Scientist: The target is ubiquinol-cytochrome c chaperone domain-containing protein: MFLDRWLKPRPAKLAGAKLYASAVGQARSAAFYRDYGVRDSLEGRFELFSLHVIFLVERLKGQGEAAAEASQAVFDAYVKGLDDAFREIGVSDTAVGKKMKKLAGAFYGRLKAYDDAIGGLPETTATREFIARTALEERSEGDAAALTTYVIKVREALAAQPLDALLQGDVTWPNP

The starting nanobody, numbered sequentially along its chain, is: EVQLVESGGGLVQAGGSLRLSCVASGITISNRIMAWYRQPPGNERDWVATISPTYTLYADSVKGRFTVSRDNAKNTLYLQMNSLEPEDTATYYCWDFRYYIWGQGTLVTVSS

Here is the predicted structure of the unmutated complex.
């Protein structure tokens, strides 16, 4: 415990990497593209990855120092992993750098907008508008009502899971 | 108690420069993700810039004109604002990612 911290990743860094990997795994569900109408593109994938990272950041907010460190580690893993995620959908090397920097910057706007939107719950109008504008990109193919129901379901599921499990990187996601 | 206190706002002519400071107490700002946001009169609070241990990011509207930095010895976050435009008029807020703590804000007014 005491001599190993020079030679091992910090516990929060390990938890953050596991939580991020789990969030990305969930965000890759075909249901978001097939059933909710999210565009299967760089932009659509960015929005889903960002949304699932935001779910974790929200859950960890205000839960003490270990949770705050894990939350920062989740986001650090997300920034590090954006390059990999873009390449998985075939974005060229020359396009990834420019898009990554712009989209990573936009995350902070999304985080603030999300916090504002969910502050209106259980009234869903603001949350639906946030989802329509972000994950669904204002597209008519998108189902903002259904995806908002998913958001509420995820928030409830994460709230019900023990903090200690989350701090070890263990999270269970509801079906999309 | 964790506090963030912004200062350095004021009235400045278009094209001018201003440096905002955010002094932190109760936390050490090294190795943290911190950000500047701004709230134009009658509008919502918008993201401006983020600093982390390994990167900085800027909103498109301020890129090339604003620079975020920190001085760990003074536990202070800075926003250097150059080539100011009337559209930059806002209350500027410092924000800490880990604790979701906001400062009280400092008003910047850019006259044409």
């Amino acid at each position: 415990m005491f001599l190993d911290r020079w030679l091992k990743p910090r516990p929060a860094k390990l938890a953050g990497a596991k939580l991020y990997a789990s969030a990305v795994g969930q965000a890759r569900s075909a249901a978001f593209y097939r059933d909710y109408g999210v565009r299967d593109s760089l932009e659509g994938r960015f929005e889903l990855f960002s949304l699932h990272v935001i779910f974790l950041v929200e859950r960890l907010k205000g839960q003490g120092e270990a949770a705050a460190e894990a939350s920062q580690a989740v986001f650090d893993a997300y920034v590090k992993g954006l390059d990999d995620a873009f390449r998985e959908i075939g974005v060229s090397d020359t396009a990834v750098g420019k898009k990554m920097k712009k989209l990573a910057g936009a995350f902070y706007g999304r985080l603030k907008a999300y916090d504002d939107a969910i502050g209106g719950l259980p009234e869903t109008t603001a949350t639906r508008e946030f989802i329509a504008r972000t994950a669904l990109e204002e597209r008519s193919e998108g189902d903002a009502a259904a995806l908002t129901t998913y958001v509420i379901k995820v928030r409830e599921a994460l709230a019900a899971q023990p903090l200690d499990a989350l701090l070890q990187g263990d999270v269970t996601w509801p079906n999309p | 108690e964790v506090q963030l206190v912004e200062s350095g706002g004021g009235l400045v002519q278009a094209g001018g420069s201003l440096r905002l400071s955010c002094v932190a107490s109760g936390i050490t700002i090294s190795n943290r993700i911190m950000a500047w946001y701004r709230q134009p009169p009658g509008n919502e609070r918008d993201w401006v810039a983020t600093i982390s241990p390994t990167y900085t990011l800027y909103a498109d509207s301020v890129k090339g004109r604003f620079t975020v930095s920190r001085d760990n010895a003074k536990n202070t976050l800075y926003l250097q604002m150059n080539s100011l435009e009337p559209e930059d008029t806002a209350t500027y807020y410092c924000w800490d990612f880990r604790y979701y703590i906001w400062g009280q804000g400092t008003l910047v007014t850019v006259s044409s």

Colleague: All structures and binding outcomes here are predictions from modelled complexes, not measurements.

Scientist: The first candidate has isoleucine in place of the binder's Trp95, in CDR3. Is predicted binding diminished?

Colleague: Yes, diminished. Neither version settles into a reliable pose, so contacts cannot explain why. The starting sequence remains the working design.

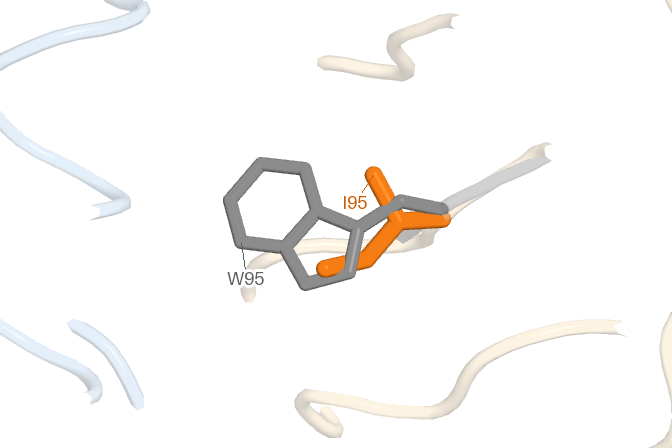
Isoleucine (orange) replaces Trp95 (gray), with the old binder overlaid on the new pose and no target residue (blue in close-ups) near enough to draw. Only one of the repeated predictions is pictured each time, with dashes for its possible hydrogen bonds; a bond that most other predictions lack is treated as absent in the text.

Scientist: Claim: asparagine in place of Tyr55, in CDR2, makes a better predicted binder. Agree or disagree?

Colleague: Disagree; it fares worse and is dropped. The docking is still too uncertain to interpret.

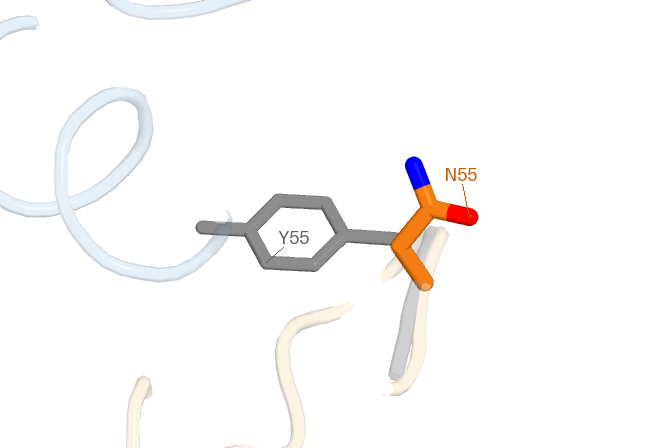
Asparagine replaces Tyr55, with the old binder overlaid and no target residue within range.

Scientist: Is tyrosine in place of Arg32, in CDR1, a gain-of-affinity edit?

Colleague: Yes, predicted affinity improves greatly. A well-defined pose emerges, with Tyr32 lying against the target's Glu69 and Gln72 and hydrogen-bonding to Glu69. A rigid ring with a polar tip may seat the loop better than flexible arginine. This becomes the working design.

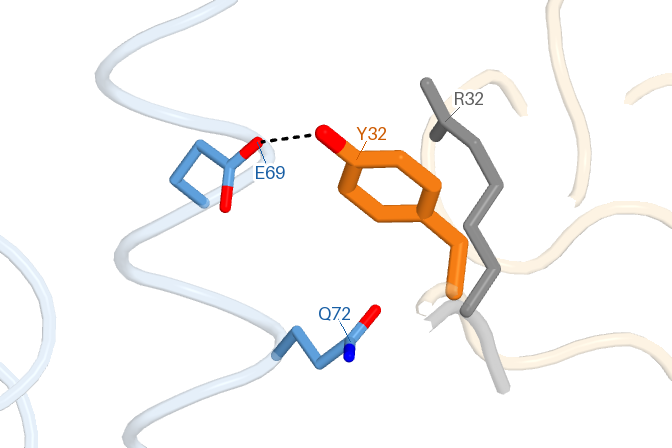
Tyrosine replaces Arg32 beside target Glu69 and Gln72.

Scientist: Does phenylalanine in place of Tyr32, with tyrosine in place of CDR3's Phe97, diminish modelled binding?

Colleague: Yes, sharply, so neither stays. Phe32 still touches the target's Glu69 but loses the hydrogen bond and the Gln72 contact. Tyr97 gains hydrogen bonds to target Ser71 but leaves Gln72 and Tyr108. Either edit could be responsible.

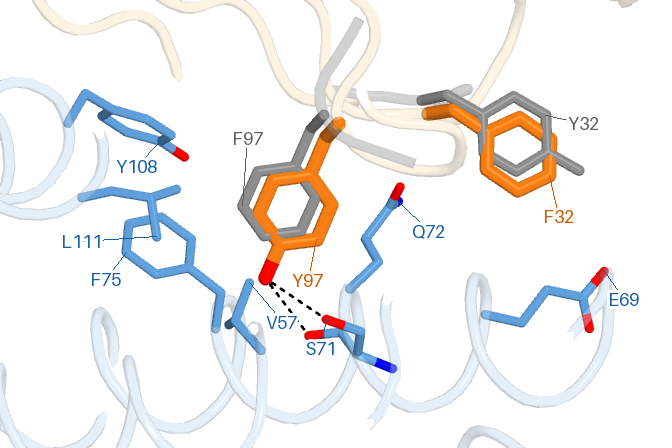
Phenylalanine replaces Tyr32 and tyrosine replaces Phe97, near target Glu69, Ser71, Gln72 and Tyr108.

Scientist: Suppose I claim that alanine in place of CDR2's Leu57, with arginine in place of CDR3's Tyr100, binds better.

Colleague: I disagree; the prediction is about equal. Alanine gives up leucine's packing on the target's Lys101, Ala104, Gly105 and Tyr108. Arg100 keeps tyrosine's contacts with target Lys61 and Leu111, hydrogen-bonds to the Val57 backbone and forms a salt bridge with Asp115. Loss and gain may cancel. The working design stands.

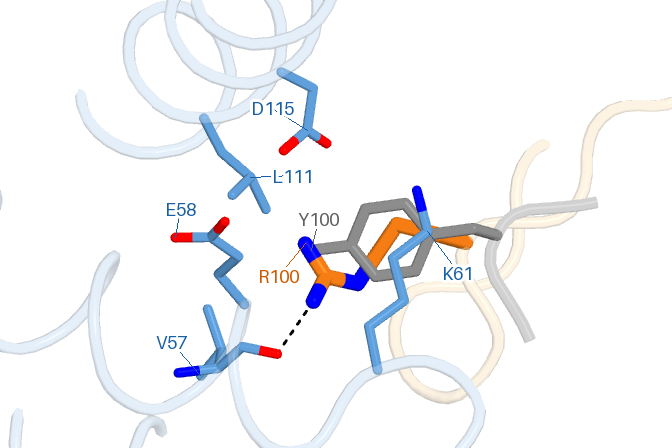
Arginine replaces Tyr100 among target Val57, Lys61, Leu111 and Asp115.

Scientist: Does leucine in place of Ile33, in CDR1, raise affinity?

Colleague: No, it greatly reduces predicted affinity and is discarded. Isoleucine packs against the target's Gln72, Phe75 and Tyr108, and its backbone hydrogen-bonds to Gln72. Leucine retains only Phe75, and other binder contacts slip too. The two are the same size, so branching probably matters.

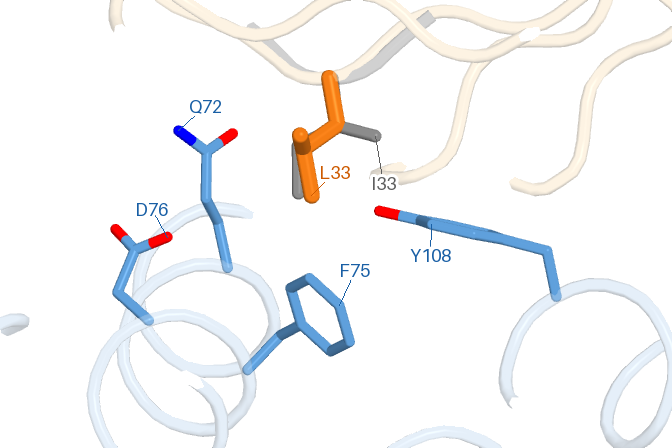
Leucine replaces Ile33 near target Gln72, Phe75 and Tyr108.

Scientist: Is binding diminished with phenylalanine in place of Leu57 and tyrosine in place of Phe97?

Colleague: No, it is predicted to be enhanced. Phe57 trades the target's Tyr108 for Phe75 while holding Lys101, Ala104 and Gly105. Tyr97 keeps the old packing on target Val57, Ser71, Gln72 and Tyr108, and hydrogen-bonds to Ser71's side chain and backbone. Both rings plausibly suit this largely nonpolar surface, though the credit cannot be divided. Both join the working design.

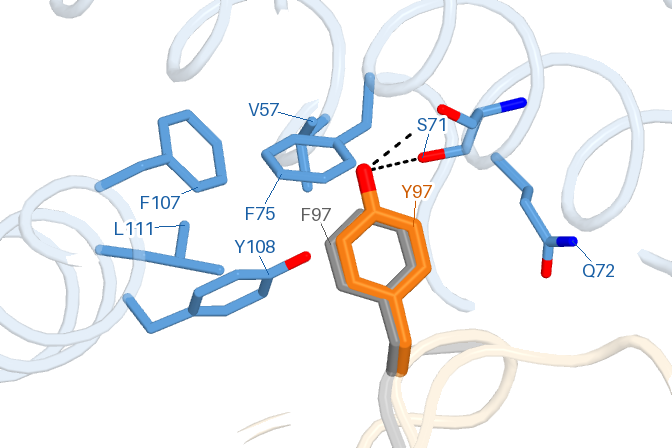
Tyrosine replaces Phe97 among target Val57, Ser71, Gln72 and Tyr108.

Scientist: Claim: leucine in place of Phe57, with asparagine in place of Tyr100, improves binding. Agree?

Colleague: Disagree; the prediction is far worse, and both are dropped. The pose becomes unreliable, leaving no dependable counterpart to Phe57's packing or Tyr100's contacts with target Val57 and Lys61. Leu57 is tolerated in earlier candidates, so I suspect the small, polar asparagine, but it is not isolated.

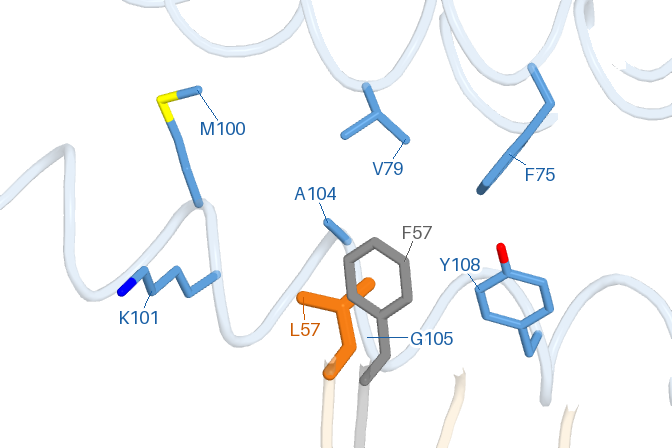
Leucine replaces Phe57 near target Phe75, Lys101, Ala104 and Gly105.

Scientist: Is valine in place of Arg98, in CDR3, a gain-of-affinity edit?

Colleague: No, modelled affinity falls steeply, so arginine stays. Both touch the target's Ala68, but the binder's Trp95 loses target Tyr108 and Leu111, and its Tyr100 loses target Val57. Valine's branching near the backbone may reshape the loop.

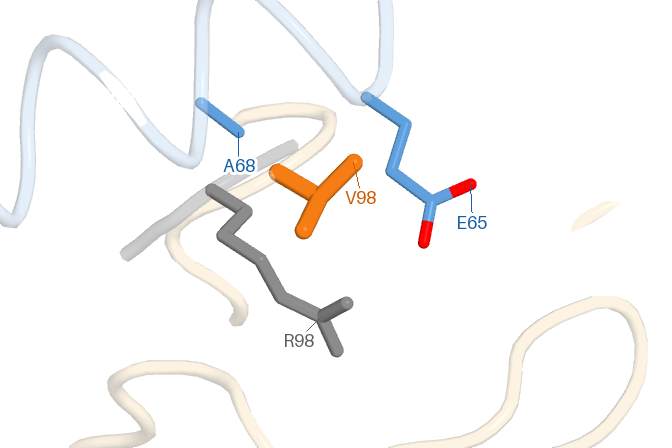
Valine replaces Arg98 near target Glu65 and Ala68.

Scientist: Does serine in place of Thr56, in CDR2, diminish binding?

Colleague: No, predicted binding is essentially undiminished. Either residue only grazes the target's Lys101, so the methyl group seems to matter little. The working design keeps threonine.

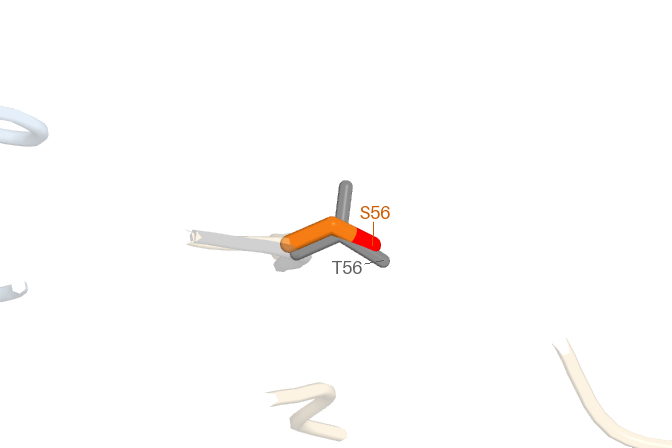
Serine replaces Thr56, with no target residue close enough to draw.

Scientist: Agree or disagree: valine in place of Ile33 gives a better binder.

Colleague: Disagree; it is predicted to bind far worse. Valine preserves the backbone hydrogen bond and the packing on target Gln72 and Tyr108, but misses Phe75. Taken with leucine's result, this suggests the site needs both isoleucine's branching and its length. Ile33 stays.

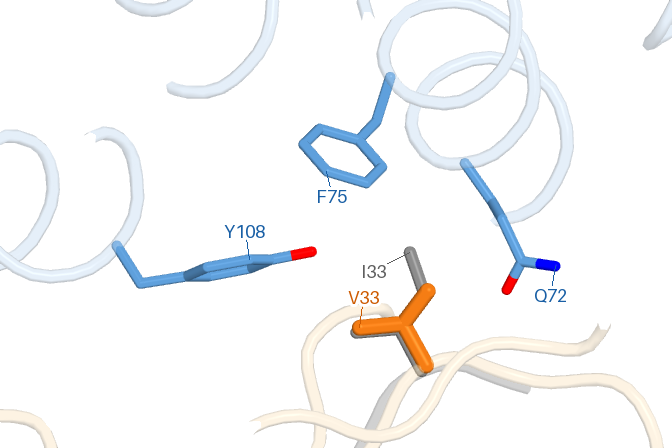
Valine replaces Ile33 near target Gln72, Phe75 and Tyr108.

Scientist: Does tryptophan in place of Tyr100 bring a gain in affinity?

Colleague: Yes, predicted affinity improves. Tyrosine touches the target's Val57 and Lys61; tryptophan also covers Glu58, Leu111 and Asp115. The binder's neighboring Arg98 gains a backbone hydrogen bond with target Gly62, and its Tyr99 settles against that glycine. The broader ring probably fills this patch and steadies the loop. Trp100 enters the working design.

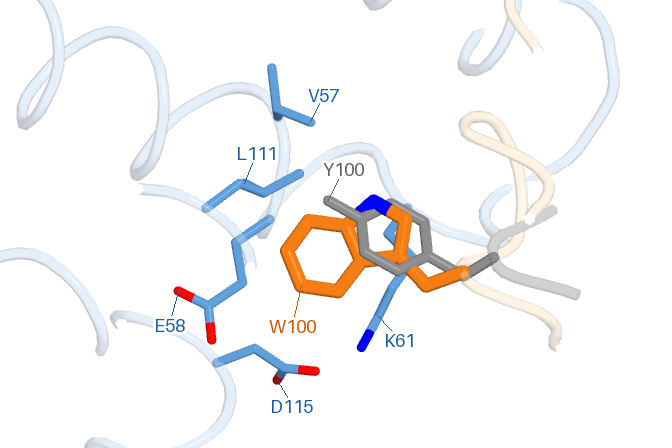
Tryptophan replaces Tyr100 among target Val57, Glu58, Lys61, Leu111 and Asp115.

Scientist: Is binding diminished by phenylalanine in place of Tyr55?

Colleague: No, the prediction is about the same. Both rings rest on the target's Val79, Met100 and Lys101, so the hydroxyl appears dispensable. Tyrosine is retained.

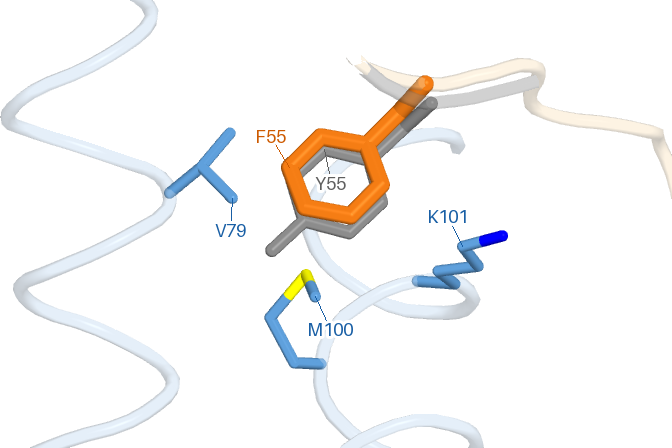
Phenylalanine replaces Tyr55 beside target Val79, Met100 and Lys101.

Scientist: Claim: phenylalanine in place of both Tyr55 and Tyr97 beats the working design. Agree?

Colleague: Disagree; modelled binding is about equal, and both tyrosines stay. The rings keep their packing, while position 97 loses its hydrogen bonds to target Ser71. Since Phe55 alone is neutral, those bonds apparently add little here.

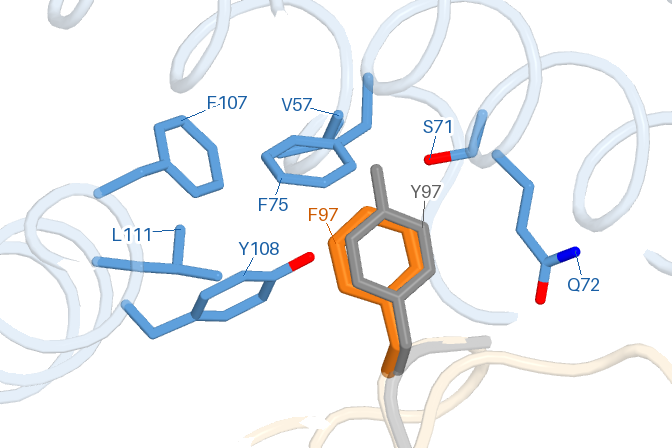
Phenylalanine replaces Tyr97 among target Val57, Ser71, Gln72 and Tyr108.

Scientist: Is phenylalanine in place of Arg98 a gain-of-affinity edit?

Colleague: No, it greatly lowers predicted affinity and is set aside. It keeps the backbone bond to target Gly62 and the Ala68 contact, and adds packing along Gly62, Gln63 and Gly64, although the binder's Tyr55 loses target Lys101. These contacts hardly explain the drop. With valine also faring poorly, arginine's charge or flexibility may matter.

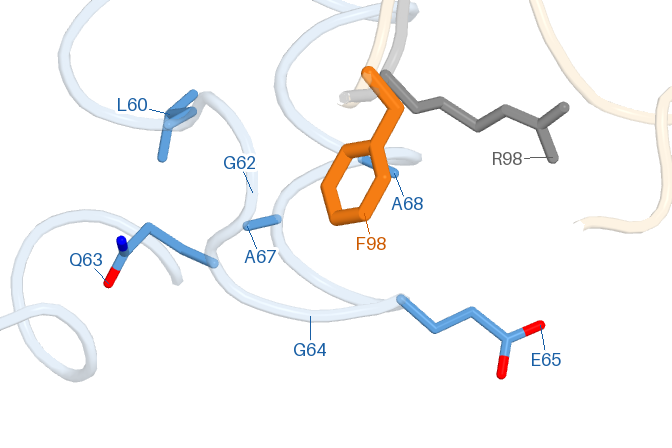
Phenylalanine replaces Arg98 near target Gly62, Gln63, Gly64 and Ala68.

Scientist: Does isoleucine in place of CDR2's Thr50, with leucine in place of Trp100, diminish binding?

Colleague: Yes, heavily in the prediction, so neither is kept. Ile50 touches the target's Tyr108 as threonine does, while Leu100 holds target Val57 and Lys61 but loses Glu58, Leu111 and Asp115. The binder's Trp47 and Tyr55 also lose some packing. The smaller side chain at 100 is a plausible cause, but Ile50 may contribute.

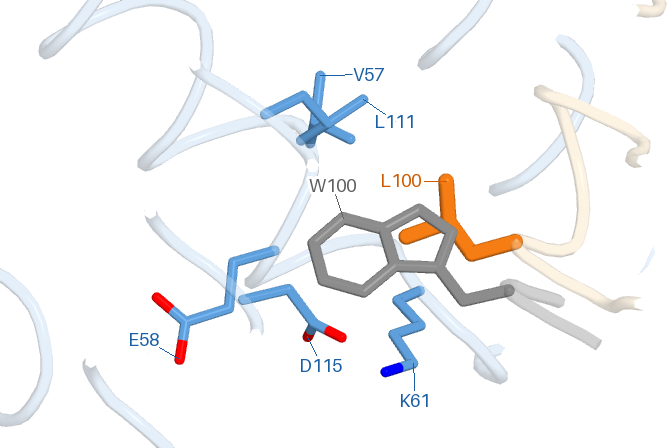
Leucine replaces Trp100 near target Val57, Glu58, Lys61, Leu111 and Asp115.

Scientist: Which design is best overall?

Colleague: The one carrying Tyr32, Phe57, Tyr97 and Trp100. It has a confidently modelled interface and is predicted to bind far better than the start: EVQLVESGGGLVQAGGSLRLSCVASGITISNYIMAWYRQPPGNERDWVATISPTYTFYADSVKGRFTVSRDNAKNTLYLQMNSLEPEDTATYYCWDYRYWIWGQGTLVTVSS

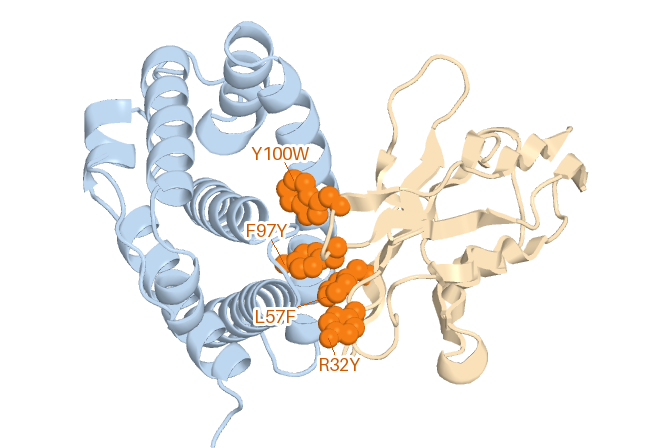
The final complex shows the target in pale blue, the binder in pale orange and the changed side chains as orange spheres.

Scientist: What does this target want from a binder?

Colleague: The predictions favor large, well-fitted nonpolar side chains across its helices. Binder position 33 wants isoleucine, spanning target Gln72, Phe75 and Tyr108. Position 100 does best with tryptophan, reaching from target Val57 to Asp115. Either tyrosine or phenylalanine serves at 55 and 97, and the best design has phenylalanine at 57. The binder's Trp95 and framework Trp47 also pack against target Tyr108.

The predictions also favor keeping Tyr32, which establishes the pose despite lacking a steady contact in the final model, and Arg98. They argue against leucine or valine at 33, valine or phenylalanine at 98, and, less certainly, smaller side chains at 55, 95 and 100. Extra contacts or hydrogen bonds alone do not ensure better predicted binding.